The target was a response regulator from Halobacteria, possibly a single domain of it: MSSGDLFVIDDNPGDIRFIEEAFSVSELSLTIHTVNTQDEALDLIHQRNEHEDTPRPDVALLDWRLSQTTGKEILDAAKSVTPPLPVVVMSSSKPQVQSENAPISWADQIIEKPTDPEMYVELLRPYLTAQ

The starting design was an 86-residue minibinder: MRRYRFSPEFLELAAREDPDLERRVEAVLADFERRLRARPGLSLPEKRREALRVIGSFRRRRNGSREAASLALDVLFTEMKRIVAQ

Predicted starting complex, target first:
Amino acid sequence: MSSGDLFVIDDNPGDIRFIEEAFSVSELSLTIHTVNTQDEALDLIHQRNEHEDTPRPDVALLDWRLSQTTGKEILDAAKSVTPPLPVVVMSSSKPQVQSENAPISWADQIIEKPTDPEMYVELLRPYLTAQ
Amino acid sequence: MRRYRFSPEFLELAAREDPDLERRVEAVLADFERRLRARPGLSLPEKRREALRVIGSFRRRRNGSREAASLALDVLFTEMKRIVAQ
Repeated sequence: MSSGDLFVIDDNPGDIRFIEEAFSVSELSLTIHTVNTQDEALDLIHQRNEHEDTPRPDVALLDWRLSQTTGKEILDAAKSVTPPLPVVVMSSSKPQVQSENAPISWADQIIEKPTDPEMYVELLRPYLTAQ
Repeated sequence: MRRYRFSPEFLELAAREDPDLERRVEAVLADFERRLRARPGLSLPEKRREALRVIGSFRRRRNGSREAASLALDVLFTEMKRIVAQ
């Protein structure tokens, strides 16, 4: 079993690859679970269908803007499970996220997508090393 | 003969959408090689981290359409991996 499980919810292949590479050059041992759609994300959070036996993630990194939707339903689902799944919301435009969706205060953090790969590692380290 | 291997899909899309994109990607790769030459003592993991920092900086800039930007990143990841392995 890895030391941590990171759930990445993002439909941008460049972002996903960047995040994967950032952790691959880090000292952290983890498993990264990637989903590209809202439906698959909800299935993983509720451990349904092909995710029935998937380990519960330690933290989710959620791209606020998935293709045709915002991440609101995913955030709501993450907070509805027991124990709640910690969620870090990321966006290309932090002010826009705050202005459009005031109720997303349920996110553990809201960040602008980092350009420095070490920022992903340092941001998520507390969630991944609590075990 | 190109110094770096650019995919045909990238070359076609860059030429159509942003004539300067190919040159910017080439300049990024050349700059990366200069950075590595300036620091010959870097280990392989350190070289990989440097490549990611350069790619991250490139990502910050708007680089044509989403598709063009994605192809540019593929070129950068692929070529920097080759450069680091030399």

The site combined a helical stretch of the target, from P13 to V25, with the nearby segment from T115 to E118. Target F18, V25 and P117 offered nonpolar surface among the charges of D15, R17, E21 and E118. The binder lay against it with helix 3, which carried R48, L52 and R53, and helix 4, which carried L73 and F77. All substitutions were in the binder. Structures and binding outcomes alike were computed, and none was checked by experiment.

The first step changed P to R at position 45 in helix 3, where the proline had made no lasting contact with the target. Predicted affinity rose, and this became the working design. R45 hydrogen-bonded to the backbone of target V25 and S26 and lay against V25, while binder R49 gave up its packing there. The long side chain probably helped by reaching backbone groups that proline could not.

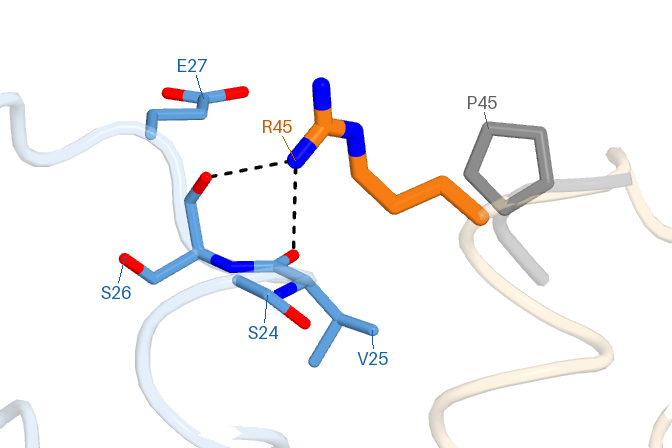
P to R at position 45 near target V25 and S26, with the old side chain in gray, the new one in orange and target residues in blue. In every panel, a dashed line is a polar contact in that particular model; only those that persist from model to model count as bonds in the text.

The second step combined L to Q at position 52 with R to K at position 53. L52 had nestled among target F18, E21, V25 and P117, while R53 had touched P117 and formed salt bridges with D116 and E118. The variant scored far below the working design and could not be placed reliably on the target. A polar amide in a largely nonpolar site was a plausible cause, though lysine might also have bridged the acids less well.

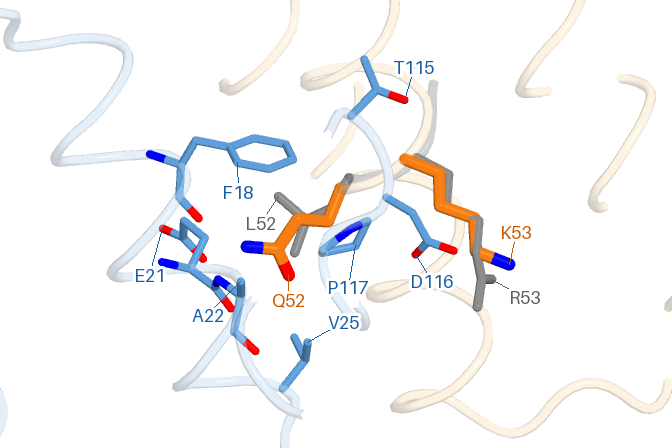
L to Q at position 52 and R to K at position 53, overlaid on the earlier pose near target F18, V25 and P117.

Next came R to Y at position 49. The arginine had hydrogen-bonded to the backbone of target V25 and both packed and paired with E118. Predicted affinity was essentially unchanged, so the arginine stayed. Y49 rested against V25, P117 and E118, suggesting that ring packing could stand in for the polar contacts.

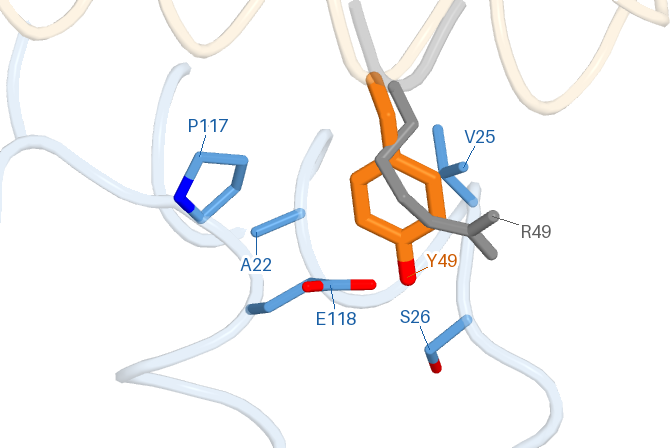
R to Y at position 49, beside target V25, P117 and E118.

The fourth step changed G to L at position 56, a helix 3 residue that had only grazed target F18 and T115. The modelled interaction became much weaker, and no dependable pose emerged. Glycine probably let the helix approach the target closely, leaving too little room for leucine.

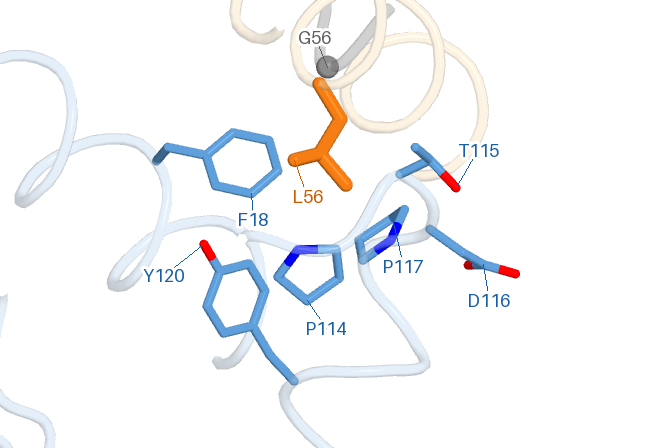
G to L at position 56, near target F18, T115 and P117.

The fifth step tried L to M at position 52 alone, replacing the leucine that contacted target F18, E21, V25 and P117. This scored below the working design. M52 kept F18, E21 and P117 but traded V25 for A22. Binder R45 also lost its packing on V25, R49 shifted its packing from E118 to V25, and binder K81 came near the like charge of target R17. Methionine preserved the nonpolar character, so the branched shape of leucine seemed to matter too.

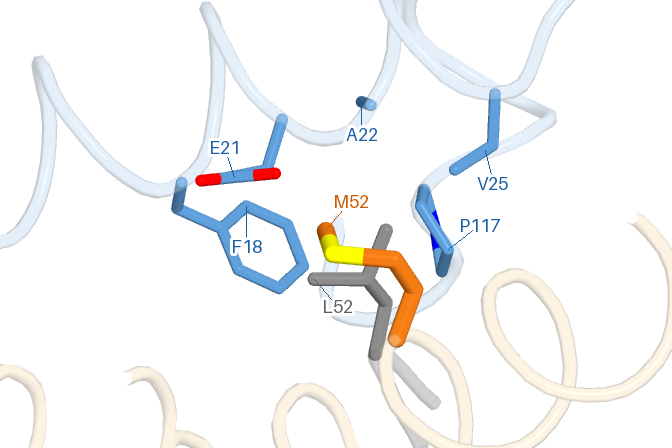
L to M at position 52, among target F18, E21, A22, V25 and P117.

The sixth step paired I to S at position 55 with F to Q at position 77. I55 had leaned on target F18, and F77 on R17 and E21. Predicted affinity fell sharply, leaving the binder's placement uncertain. Both substitutions replaced nonpolar packing surface with polar groups, a likely cost that could not be divided between them.

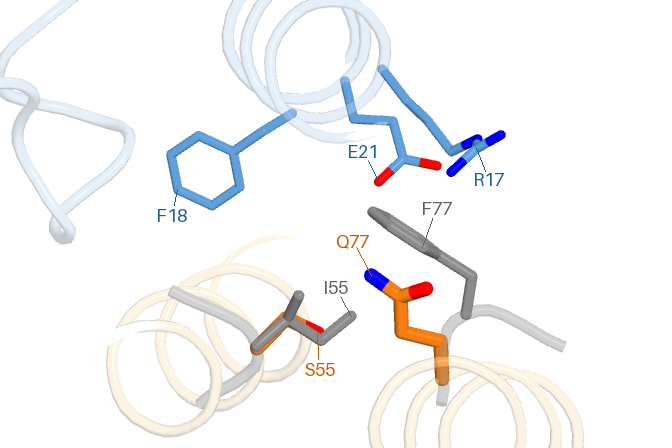
I to S at position 55 and F to Q at position 77, near target R17, F18 and E21.

The seventh step introduced L to Y at position 52 and F to Y at position 77, altering the leucine beside target F18 and V25 and the ring over R17 and E21. The pair scored far below the working design, with no trustworthy model of the complex. Tyrosine may have been too bulky for the leucine's place, although the added hydroxyl at 77 could also have contributed.

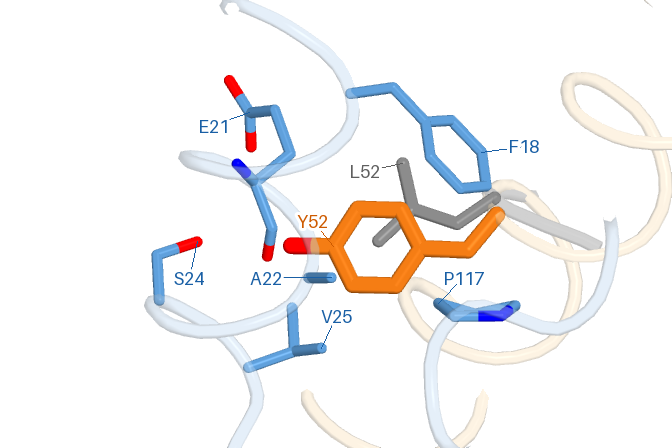
L to Y at position 52, overlaid on the earlier pose near target F18, E21, V25 and P117.

In the eighth step, R to H at position 45 came with R to F at position 66. R45 had engaged target V25 and S26, whereas R66, in helix 4, had only brushed D11 and N12. The modelled interaction weakened greatly. H45 retained the V25 contacts but lost the S26 hydrogen bond, and F66 settled against D11, N12 and P13. Removing two positive charges near an acidic target may have hurt, but the contacts alone did not explain so large a drop.

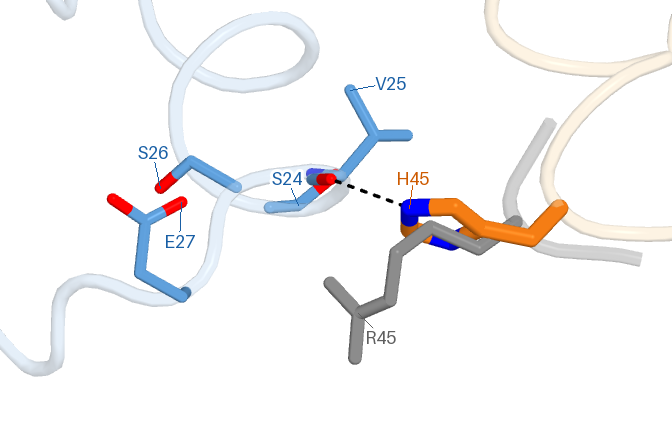
R to H at position 45, beside target V25 and S26.

The ninth step made G to S at position 56 and F to W at position 77. The glycine had sat just within reach of target F18 and T115, and the phenylalanine had covered R17 and E21. Predicted affinity dropped steeply, and the pose became unreliable. Crowding at 56 would fit the earlier leucine result, but the larger tryptophan was also a candidate.

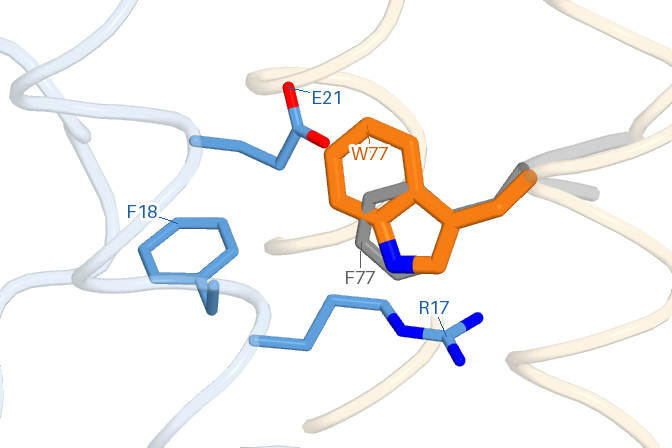
F to W at position 77, near target R17, F18 and E21.

The tenth step changed R to S at position 49, removing the arginine that reached the target's V25 backbone and E118. The modelled interaction got weaker. S49 made only glancing contact with V25 and P117. Since tyrosine had been tolerated, the position seemed to need enough side chain to cover this patch more than it needed a charge.

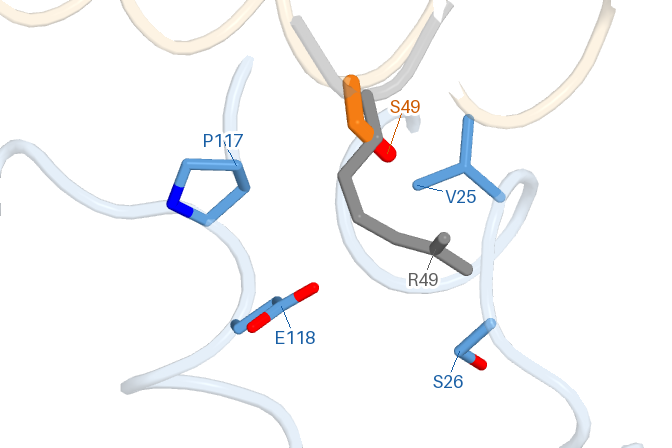
R to S at position 49, near target V25, P117 and E118.

The eleventh step joined R to I at position 45 with F to S at position 77, replacing the partner of target V25 and S26 and the ring against R17 and E21. The variant scored below the working design. I45 still packed against V25 but lacked the backbone hydrogen bonds, S77 had no stable contact, and binder R49 moved its packing from E118 to V25. Either loss could have been responsible. A pose survived without F77, hinting that the earlier collapses owed something to the accompanying substitutions.

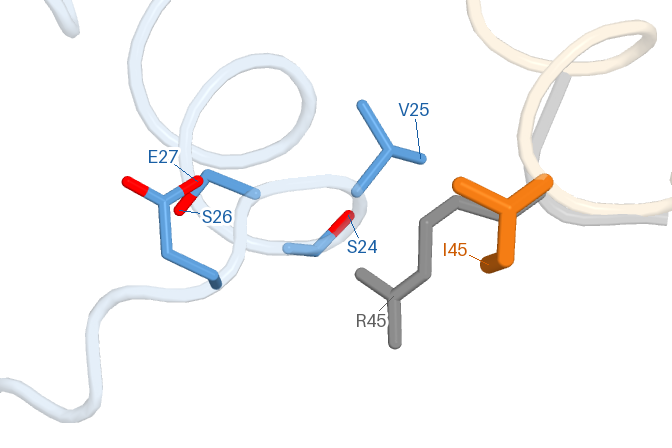
R to I at position 45, beside target V25 and S26.

The twelfth step changed S to V at position 57 and S to N at position 70. S57 in helix 3 had skimmed target T115, and S70 in helix 4 had no regular partner. Predicted affinity rose substantially, and both substitutions entered the working design. N70 hydrogen-bonded to target N12, and binder R66 now packed against N12 too, while R49 left E118 for V25. V57 made no persistent target contact. Better engagement of the N12 loop may have helped, as might an indirect effect of valine on helix 3, but neither substitution was tested alone.

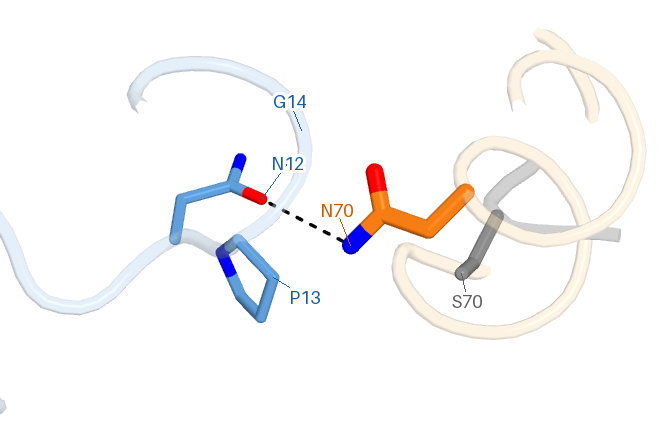
S to N at position 70, near target N12, P13 and G14.

The thirteenth step was L to E at position 52, again the leucine surrounded by target F18, E21, V25 and P117. This scored far below the working design and yielded no convincing pose. Glutamate would have buried a negative charge against nonpolar residues and next to E21, which probably explained the loss.

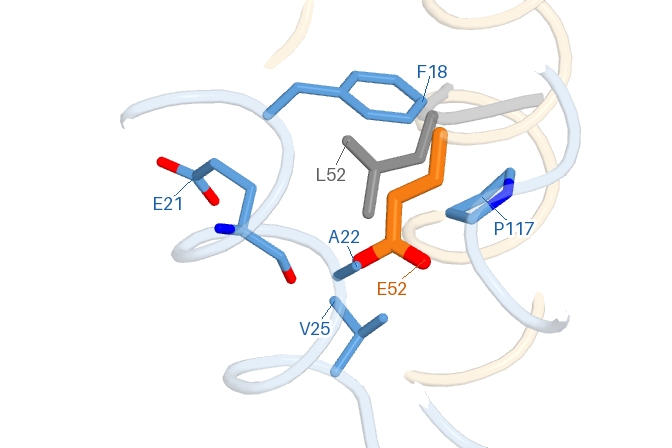
L to E at position 52, overlaid on the earlier pose near target F18, E21, V25 and P117.

The fourteenth step combined R to L at position 49 with R to M at position 59. R49 had been packing against target V25 and bonding to its backbone, while R59 had touched F18 and formed a salt bridge with D15. The modelled interaction grew stronger, and the pair was carried forward. L49 packed against V25 and E118, and M59 kept the F18 contact. Binder R53 picked up a salt bridge to D116, while R45 lost its bond to S26. Nonpolar side chains may have covered V25 and F18 at a lower desolvation cost than arginines, though their separate contributions were unknown.

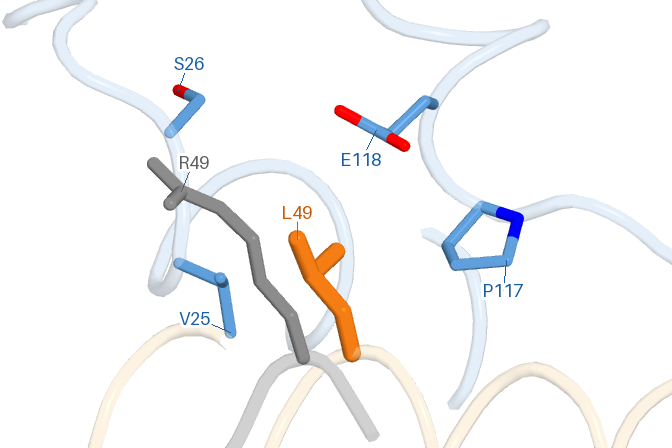
R to L at position 49, beside target V25, P117 and E118.

The fifteenth step made R to N at position 53 and F to E at position 77. R53 had bridged target D116 and E118 and touched P117, and F77 had lain over R17 and E21. Predicted affinity fell a long way. N53 kept only the P117 contact, and E77 scarcely reached R17, forming no salt bridge. The lost charge pairs and lost ring packing probably both counted.

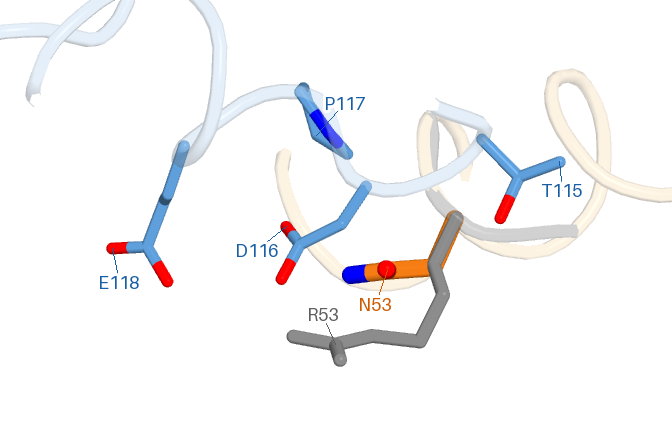
R to N at position 53, near target D116, P117 and E118.

The sixteenth step changed D to M at position 74 in helix 4. The aspartate had paired with target R17 in the starting design but by now made only marginal contact. The variant scored level with the working design and was not kept. M74 packed against R17, apparently an even exchange for the weak polar contact.

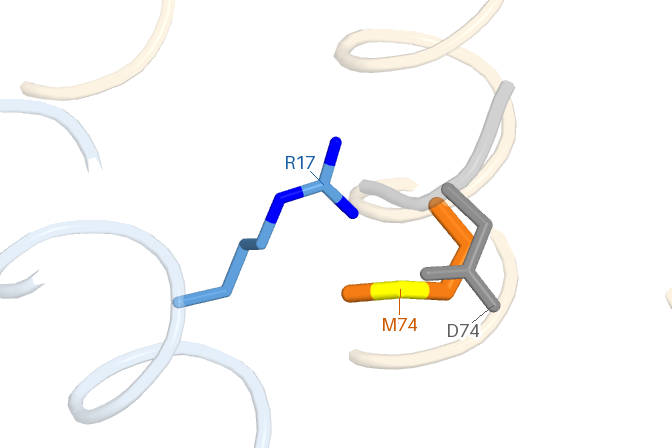
D to M at position 74, beside target R17.

The seventeenth step tried R to N at position 66. The arginine had formed a salt bridge and a backbone hydrogen bond with target D11 and packed against N12. The modelled interaction held about steady, and R66 was retained. N66 had no consistent partner, binder N70 exchanged its N12 hydrogen bond for packing on P13, and M59 gained contact with target D15. Either the new packing compensated or these polar bonds at the edge contributed little.

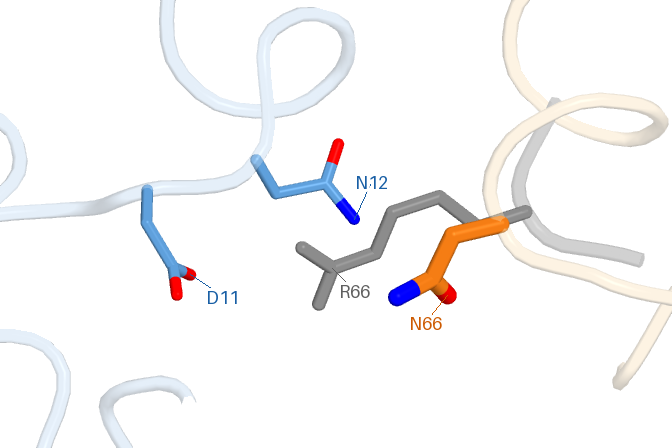
R to N at position 66, near target D11 and N12.

The best design overall came from the fourteenth step and carried R45, L49, V57, M59 and N70. It scored far above the starting design, with a confidently predicted interface: MRRYRFSPEFLELAAREDPDLERRVEAVLADFERRLRARPGLSLREKRLEALRVIGVFMRRRNGSREAANLALDVLFTEMKRIVAQ

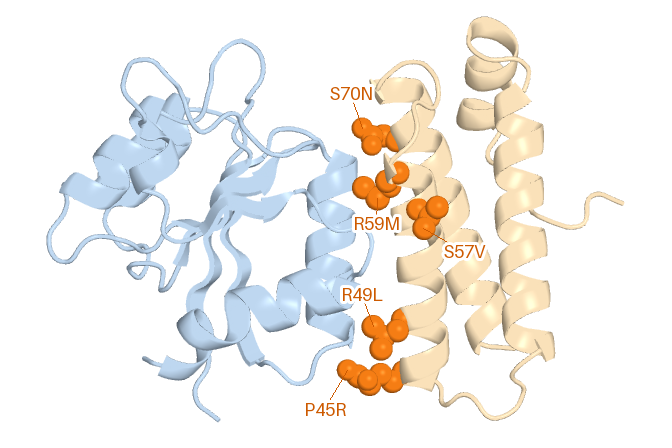
The final complex, with the target in pale blue, the binder in pale orange and side chains that differ from the start as orange spheres.

Taken together, the predictions favored a snug nonpolar center over target F18 and P117. Binder L52 was the clearest requirement, since methionine was weaker in the models and glutamate lost the pose. Glycine at 56 appeared to allow close approach, with I55 and M59 covering F18. Position 49 favored a sizeable side chain over target V25, with no need for charge.

Around that center, the favored design had arginine at 45 for the target's V25 backbone and E118, at 48 for E21 and S24, and at 53 for D116 and E118, although R48 was never varied and R53 never alone. It kept F77 over target R17 and E21, and V57 and N70 were supported as a pair. Positions 66 and 74 each tolerated a substitution. The predictions argued against charge or altered shape at 52, bulk at 56 and a short side chain at 49, and, less certainly, against giving up R45, R53 or F77.